# Nanobody substitutions against a Sel1 repeat-containing protein

Target, a Sel1 repeat-containing protein: MNRTGRTLALGCLLLLHPLLANAGGNSLLIPAVGRCTLNTQPDNLPAALSACQQAAQGGDAQAQYELGQFYYDGKSTPRDLTQALNYFEQASLQGHAQAQYQLGLMFFRGEGVQANNIQAYIVLKMAAVNGSEDALDQADEVSGQMKKEDLEVATQVLGQIFRKYLLELQTAEGRTPFAPFPDSAKP

Starting nanobody, numbered sequentially along its chain: EVQLLESGGGEVQPGGSLRLSCAASGFTVGIPSMSWYRQAPGKQREWVSTILAFRITIYAESVKGRFTISRDNAKNTLYLQMSSLRAEDTAVYYCAKLRNPSIVSRSEEDYDYWGQGTLVTVKP

Predicted structure:
Amino acid sequence: MNRTGRTLALGCLLLLHPLLANAGGNSLLIPAVGRCTLNTQPDNLPAALSACQQAAQGGDAQAQYELGQFYYDGKSTPRDLTQALNYFEQASLQGHAQAQYQLGLMFFRGEGVQANNIQAYIVLKMAAVNGSEDALDQADEVSGQMKKEDLEVATQVLGQIFRKYLLELQTAEGRTPFAPFPDSAKP
Amino acid sequence: EVQLLESGGGEVQPGGSLRLSCAASGFTVGIPSMSWYRQAPGKQREWVSTILAFRITIYAESVKGRFTISRDNAKNTLYLQMSSLRAEDTAVYYCAKLRNPSIVSRSEEDYDYWGQGTLVTVKP
């Protein structure tokens, strides 16, 4: 039996994540073991890396983001944009705003992927919706460099993604910041 | 082996309709992003329409409102329903599979498999 929503394109999936479930810094107040910590002594780096990779494989979006940054920066390991891209994509599919922001920059600059302003704009707009203030300004810069036809394509995608996201929130009876009461979801 | 085979082209009068088909094998059409492109005589190949996951569809401005992209997962087939056809729609139409189903792109180099094309001629 098919599981609805399992096979979405990255741009489509970014709206389908629970963007609004307690979108706050409160999770930042919990020192979590799942917060992959790669800023560690060189002797401990292999063990820390293994632990972070296990957390990321288990679906920990923050660990996926941290591994993405680890390979992107190239400070403790040779820079690996393919691995960075892969980890940022995994975290982005879960609505991680900073991962979406970095992924958008990679598409805009052609880092590890061919430059793609349509994809960059879509992902940056999703990062902004998920709370990245820097992504909003960056999306404006990208749009200023886009051909009109490319911006029209991105707008078509975003409009349909937003519409589907609102429909999924309504069917899930979600309490969201822009729908604070259950009966406010009338058509 | 991924293979794409277009059919349904032909001659039609202005204002007429045609439905193009793209039979796919070697992958499931309902999972990857699929596009139609066209190439008019003496012109560069241009993007026409893309279908993404969850039936998200996007169109070039020149065909919006006249063309409809769709797919039938049971037949593993992509379609392009064309209506209100004009002389400028005369072209060879190609279906194409996006290499990375997680992106949105109009760039031909992001597509890894192409059909052989089917000719659509709209009489003057």
């Amino acid at each position: 039996m098919n599981r609805t929503g399992r096979t979405l394109a990255l741009g489509c999936l970014l709206l389908l994540h629970p963007l609004l479930a307690n979108a706050g810094g409160n999770s930042l107040l919990i020192p979590a073991v799942g917060r992959c910590t790669l800023n560690t002594q060189p002797d401990n780096l292999p063990a820390a890396l293994s632990a972070c990779q296990q957390a990321a494989q288990g679906g920990d979006a923050q660990a996926q983001y941290e591994l993405g940054q680890f390979y992107y920066d190239g400070k403790s390991t040779p820079r690996d944009l393919t691995q960075a891209l892969n980890y940022f994509e995994q975290a982005s599919l879960q609505g991680h705003a900073q991962a979406q922001y970095q992924l958008g920059l990679m598409f805009f600059r052609g880092e590890g992927v061919q430059a793609n302003n349509i994809q960059a704009y879509i992902v940056l707009k999703m990062a902004a919706v998920n709370g990245s203030e820097d992504a909003l300004d960056q999306a404006d810069e990208v749009s200023g460099q886009m051909k009109k036809e490319d911006l029209e394509v991105a707008t078509q995608v975003l409009g349909q993604i937003f519409r589907k996201y609102l429909l999924e929130l309504q069917t899930a009876e979600g309490r969201t910041p822009f729908a604070p009461f259950p009966d406010s979801a009338k058509p | 082996e991924v293979q794409l085979l277009e059919s349904g082209g032909g001659e039609v009068q202005p204002g007429g309709s045609l439905r193009l088909s793209c039979a796919a094998s070697g992958f499931t059409v309902g999972i990857p992003s699929m596009s139609w492109y066209r190439q008019a005589p003496g012109k560069q190949r241009e993007w026409v329409s893309t279908i993404l996951a969850f039936r998200i569809t996007i169109y070039a401005e020149s065909v919006k409102g006249r063309f409809t992209i769709s797919r039938d997962n049971a037949k593993n087939t992509l379609y392009l329903q064309m209506s209100s056809l004009r002389a400028e729609d005369t072209a060879v139409y190609y279906c194409a599979k996006l290499r990375n189903p997680s992106i949105v792109s109009r760039s031909e180099e992001d597509y890894d498999y192409w059909g052989q094309g089917t000719l659509v001629t709209v009489k003057p």

All structures and binding outcomes here are computed predictions, not laboratory measurements.

## 1. What does S102→H do in the binder's CDR3?

Result: Predicted binding is improved, and this candidate becomes the incumbent. S102 touches target L10, and its backbone hydrogen-bonds to target G11 and Q119. H102 instead rests against L93 on a target helix, where its ring may cover more nonpolar surface.

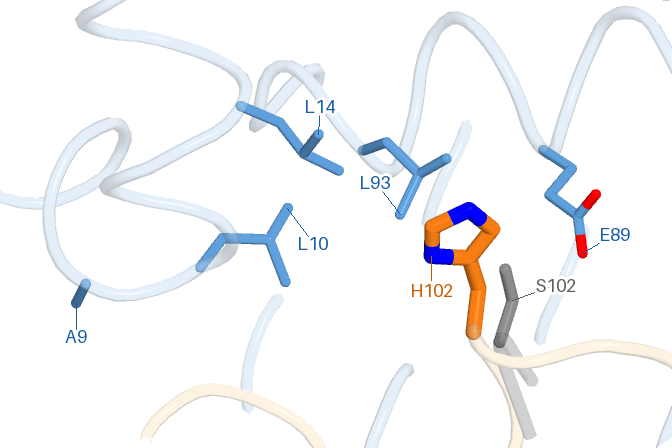
S102→H near target L10, E89 and L93, with the old side chain gray, the new one orange and target residues blue. These views use one predicted model apiece and draw its polar contacts as dashes; the text goes by what most predictions agree on, which may be fewer bonds.

## 2. How does I56→Y in CDR2 fare?

Result: Predicted affinity is far lower, so the incumbent stays. I56 lies against target Q160, but the tyrosine candidate cannot be placed reliably, leaving the cause unclear.

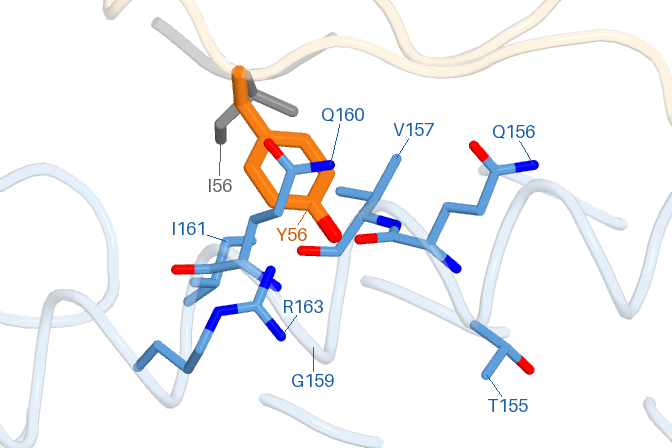
I56→Y overlaid on the incumbent's pose, near target V157, Q160 and I161.

## 3. What follows from I58→R in CDR2 with I103→T in CDR3?

Result: The pair is predicted to impair binding severely and is dropped. In the incumbent, I58 meets target Q156 and V157, and I103 meets target F107 and Q119. No dependable binding mode emerges, possibly because both substitutions bring polar groups to partly hydrophobic patches.

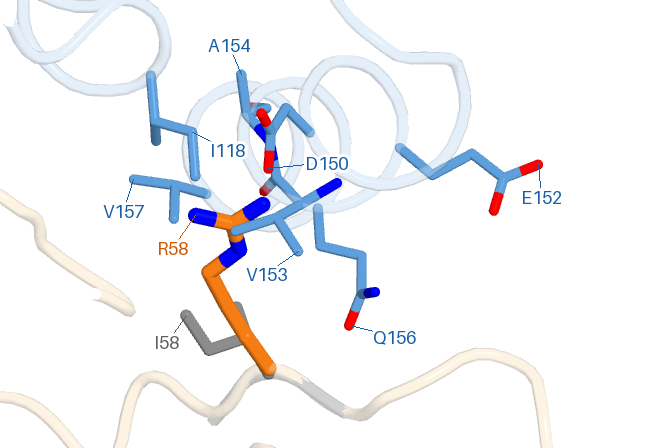
I58→R overlaid on the incumbent's pose, near target V153, Q156 and V157.

## 4. What about F54→Q in CDR2 with H102→G?

Result: Predicted binding is greatly reduced, and the incumbent holds. The rings that contact target K164 and L93, respectively, are both removed. The candidate's placement is uncertain, and neither substitution can be blamed individually.

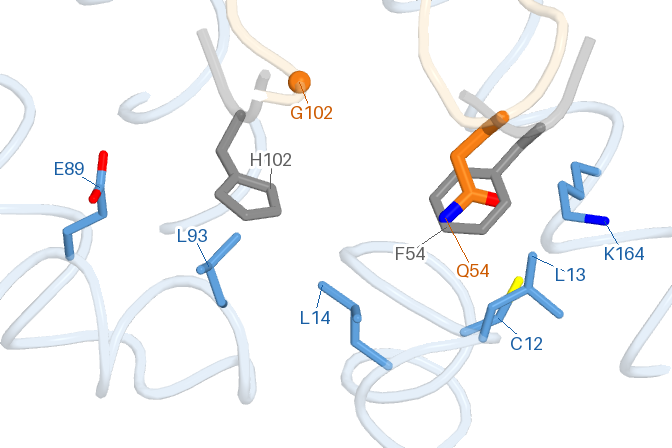
F54→Q and H102→G overlaid on the incumbent's pose, near target L93 and K164.

## 5. How do F54→M and I103→Y act together?

Result: The combination is computed to be strongly unfavorable and is set aside. It alters the side chains facing target K164 and the F107 and Q119 patch. Without a trustworthy model of the complex, the loss remains unexplained.

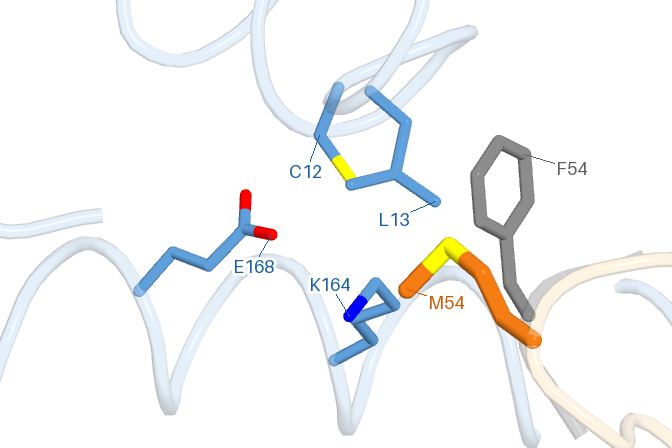
F54→M overlaid on the incumbent's pose, near target K164 and E168.

## 6. What is the effect of N100→R in CDR3?

Result: Predicted binding is essentially unchanged, so N100 stays. Its hydrogen bond to target E89 becomes a salt bridge, and the binder shifts. Binder P101 gains contacts with target F107, V113 and Q119, while H102 leaves target L93 and V104 loses its backbone bond to target Q119. The gains and losses may cancel.

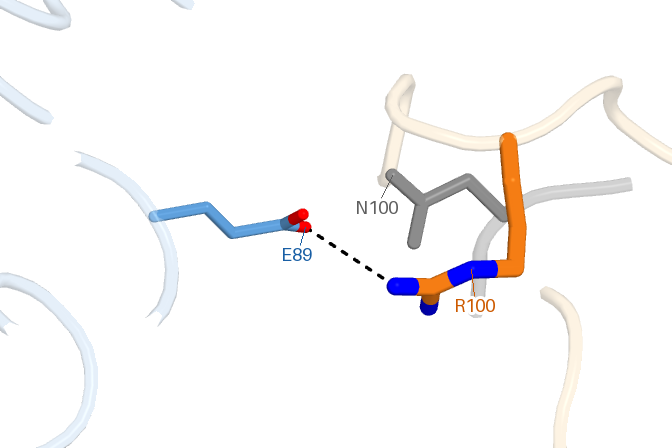
N100→R beside target E89.

## 7. What happens with I58→Y plus R106→K in CDR3?

Result: Predicted affinity is much lower, and neither is kept. The incumbent's I58 sits against target Q156 and V157, while R106 touches target I118 and forms a salt bridge with target D150. Crowding by tyrosine or lysine's shorter reach could matter, but there is no reliable structure to tell.

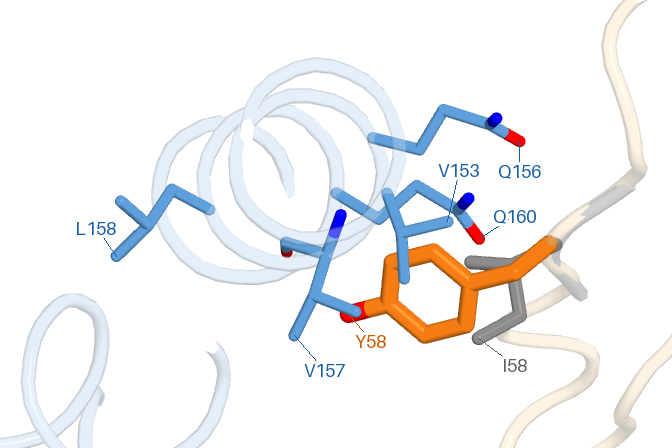
I58→Y overlaid on the incumbent's pose, near target Q156 and V157.

## 8. What does I103→T do alone?

Result: It is predicted to impair binding sharply and is discarded. I103 nestles against target F107 and Q119, whereas the threonine candidate finds no convincing placement. The patch seems to need more hydrophobic surface than threonine offers, which could by itself account for candidate 3.

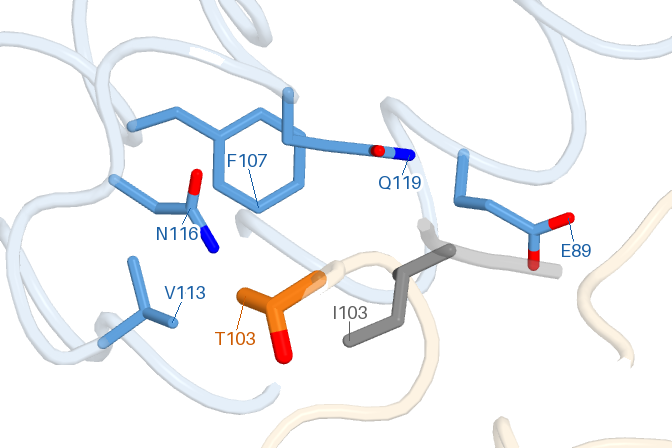
I103→T near target F107, V113 and Q119.

## 9. How does F54→D fare?

Result: Predicted affinity is higher, and D54 joins the incumbent. F54 leans on target K164, while aspartate only grazes it. Attraction between opposite charges is a plausible reason, though so faint a contact does not establish it.

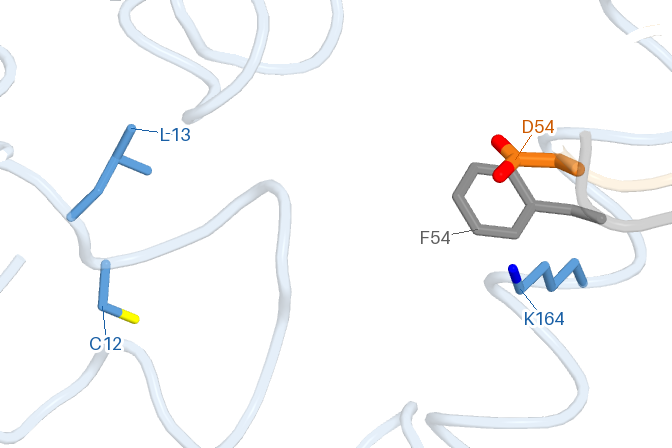
F54→D near target C12, L13 and K164.

## 10. What comes of I56→V with R106→P?

Result: Predicted binding is drastically reduced, so the incumbent remains. Valine shortens the side chain facing target Q160. Proline restricts the backbone and removes the arginine that engages target I118 and D150. Either could contribute, and the modelled complex is too uncertain to separate them.

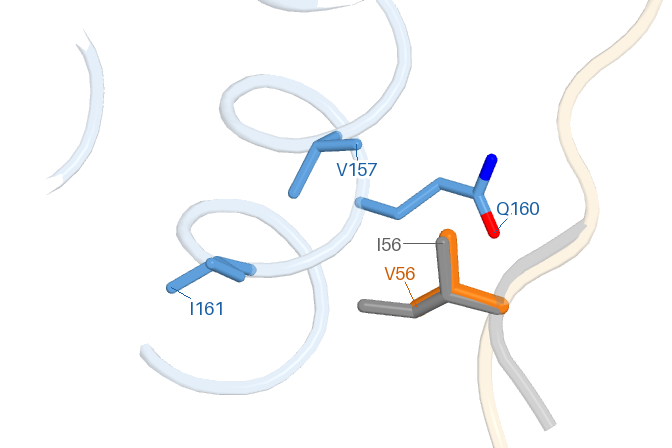
I56→V overlaid on the incumbent's pose, near target V157, Q160 and I161.

## 11. What does D110→P do in CDR3?

Result: The substitution is computed to be unfavorable and is not kept. D110 brushes target loop residues Q114 and N116, while proline makes no lasting contact. With so little contact lost, an altered CDR3 shape may be responsible.

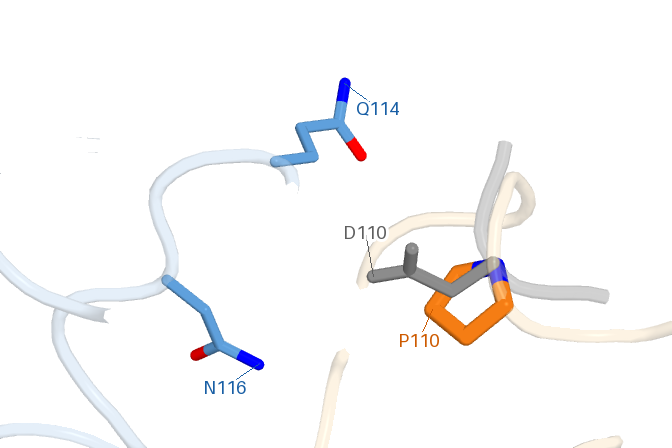
D110→P near target Q114 and N116.

## 12. What about I58→A with E109→L in CDR3?

Result: The pair is predicted to improve binding, and both enter the incumbent. A58 still touches target Q156 but gives up target V157, and L109 meets target Q114 as glutamate does. Elsewhere, binder K64 gains a salt bridge to target E152, and binder L52 parts from target V157. The new bridge may help, but neither substitution can be credited alone.

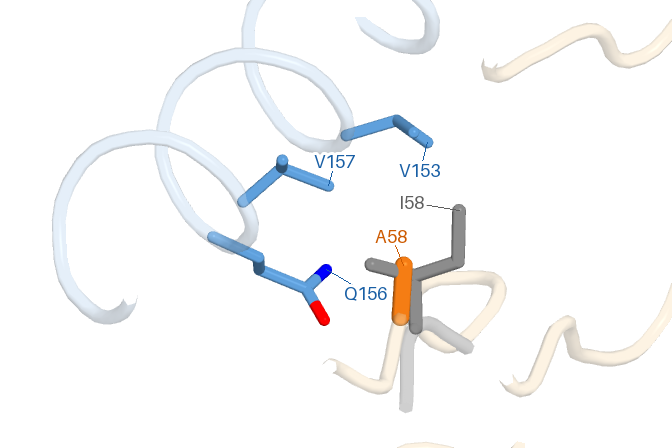
I58→A near target V153, Q156 and V157.

## 13. What is the effect of N100→S?

Result: Predicted affinity is lower, so asparagine stays. The hydrogen bond to target E89 disappears with no stable replacement. Asparagine and arginine both reach this glutamate, suggesting that serine is too short.

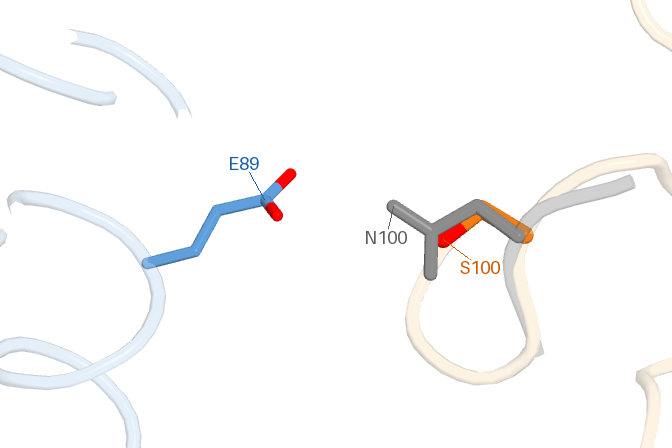
N100→S beside target E89.

## 14. How does R106→Y fare?

Result: Predicted binding is reduced, and R106 is retained. Tyrosine still contacts target I118 and D150, but a hydrogen bond replaces the salt bridge, and binder A58 loses touch with target Q156. The acidic D150 appears to prefer a charged partner.

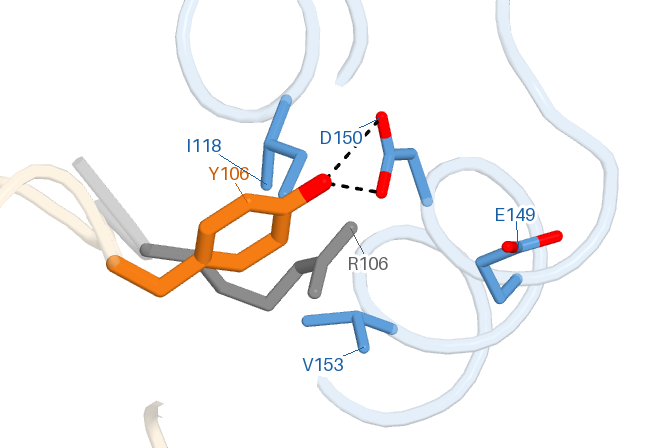
R106→Y near target I118, D150 and V153.

## 15. What happens when S105→N accompanies R106→Y?

Result: This CDR3 pair is computed to be highly unfavorable, and the incumbent stands. N105 contacts target N116 more fully than serine does. Y106 touches target I118 and V153 and again trades the salt bridge to target D150 for a hydrogen bond, while binder A58 again leaves target Q156. The drop exceeds that of candidate 14, implying that N105 adds a cost here despite its closer contact.

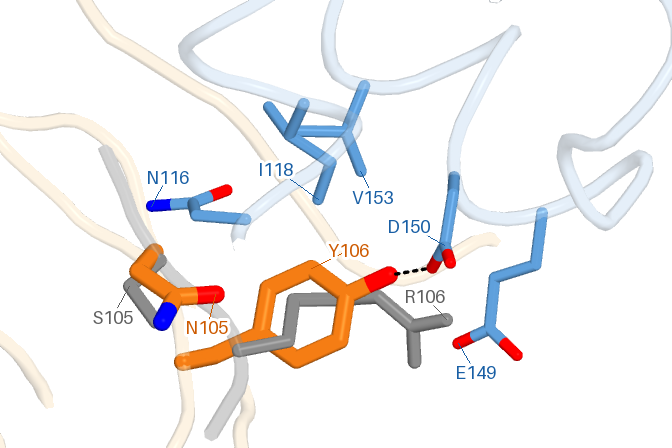
S105→N and R106→Y near target N116, I118 and D150.

## 16. What does I56→W do?

Result: Predicted affinity is about the same, so I56 remains. Tryptophan keeps the contacts with target V157, Q160 and I161 and adds target K164, while binder R106 reaches target V153. These gains may be offset by losing binder D54's backbone bond to target K164 and binder K64's salt bridge to target E152. Bulk alone therefore seems not to explain candidate 2, although the incumbent differs.

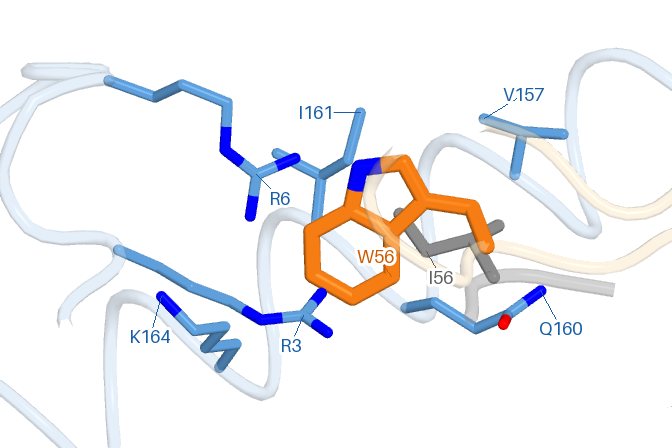
I56→W near target V157, Q160, I161 and K164.

## 17. How do I103→P and L109→I act together?

Result: They are predicted to impair binding, and neither is adopted. P103 keeps target Q119 but exchanges target F107 for L8, while I109 still meets target Q114. The binder shifts, bringing P101 to target V113 and H102 to target F107 and Q114. Polar links to target E89, Q119 and E152 break, which may outweigh those gains, but the two substitutions' roles cannot be separated.

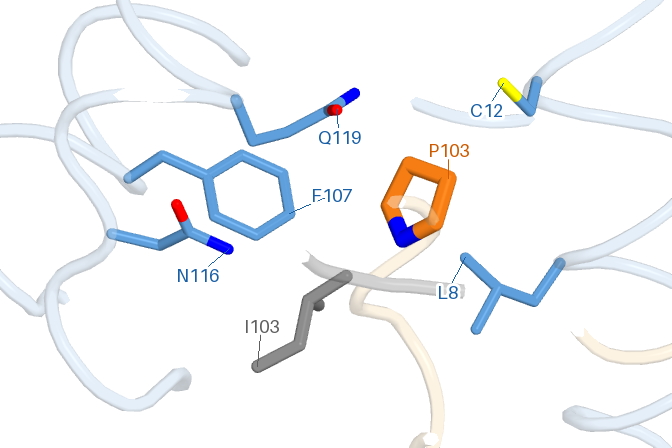
I103→P near target L8, F107 and Q119.

## What the target wants from a binder

The best design is candidate 12, carrying F54→D, I58→A, S102→H and E109→L. Its predicted affinity is far higher than that of the start, and its interface is modelled with confidence.

Final nanobody: EVQLLESGGGEVQPGGSLRLSCAASGFTVGIPSMSWYRQAPGKQREWVSTILADRITAYAESVKGRFTISRDNAKNTLYLQMSSLRAEDTAVYYCAKLRNPHIVSRSELDYDYWGQGTLVTVKP

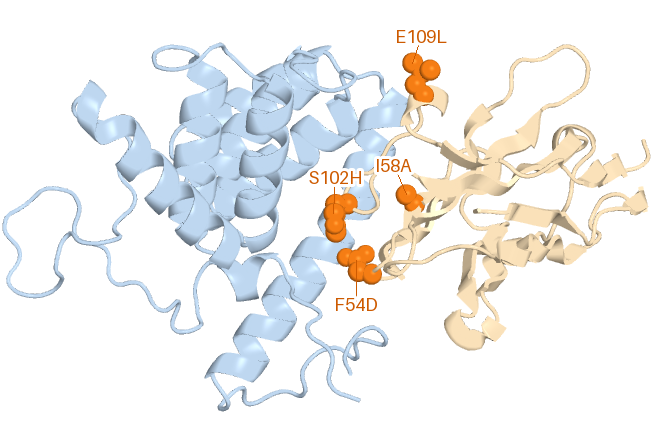
The final complex, with the target pale blue, the binder pale orange and side chains that differ from the start as orange spheres.

In CDR3, the predictions favor a hydrophobic center with polar partners around it. Binder I103 covers target F107 and Q119, and V104, never varied, sits among target I118, I122 and V157. Around them, the models prefer histidine at 102 against target L93, arginine at 106 opposite target D150, and a polar side chain at 100 long enough to reach target E89.

In CDR2, the backbones of binder T57 and Y59 hydrogen-bond to target helix residues Q160 and Q156. Aspartate is favored at 54 and forms a salt bridge with target K164 in the final model. Position 56 accepts the hydrophobic isoleucine or tryptophan. Alanine at 58 and leucine at CDR3 position 109 are supported only as a pair.

The predictions argue against threonine at 103, serine at 100, tyrosine at 56 or 106, and proline at 110. They favor preserving the links to target E89, F107 and D150 over simply adding contacts.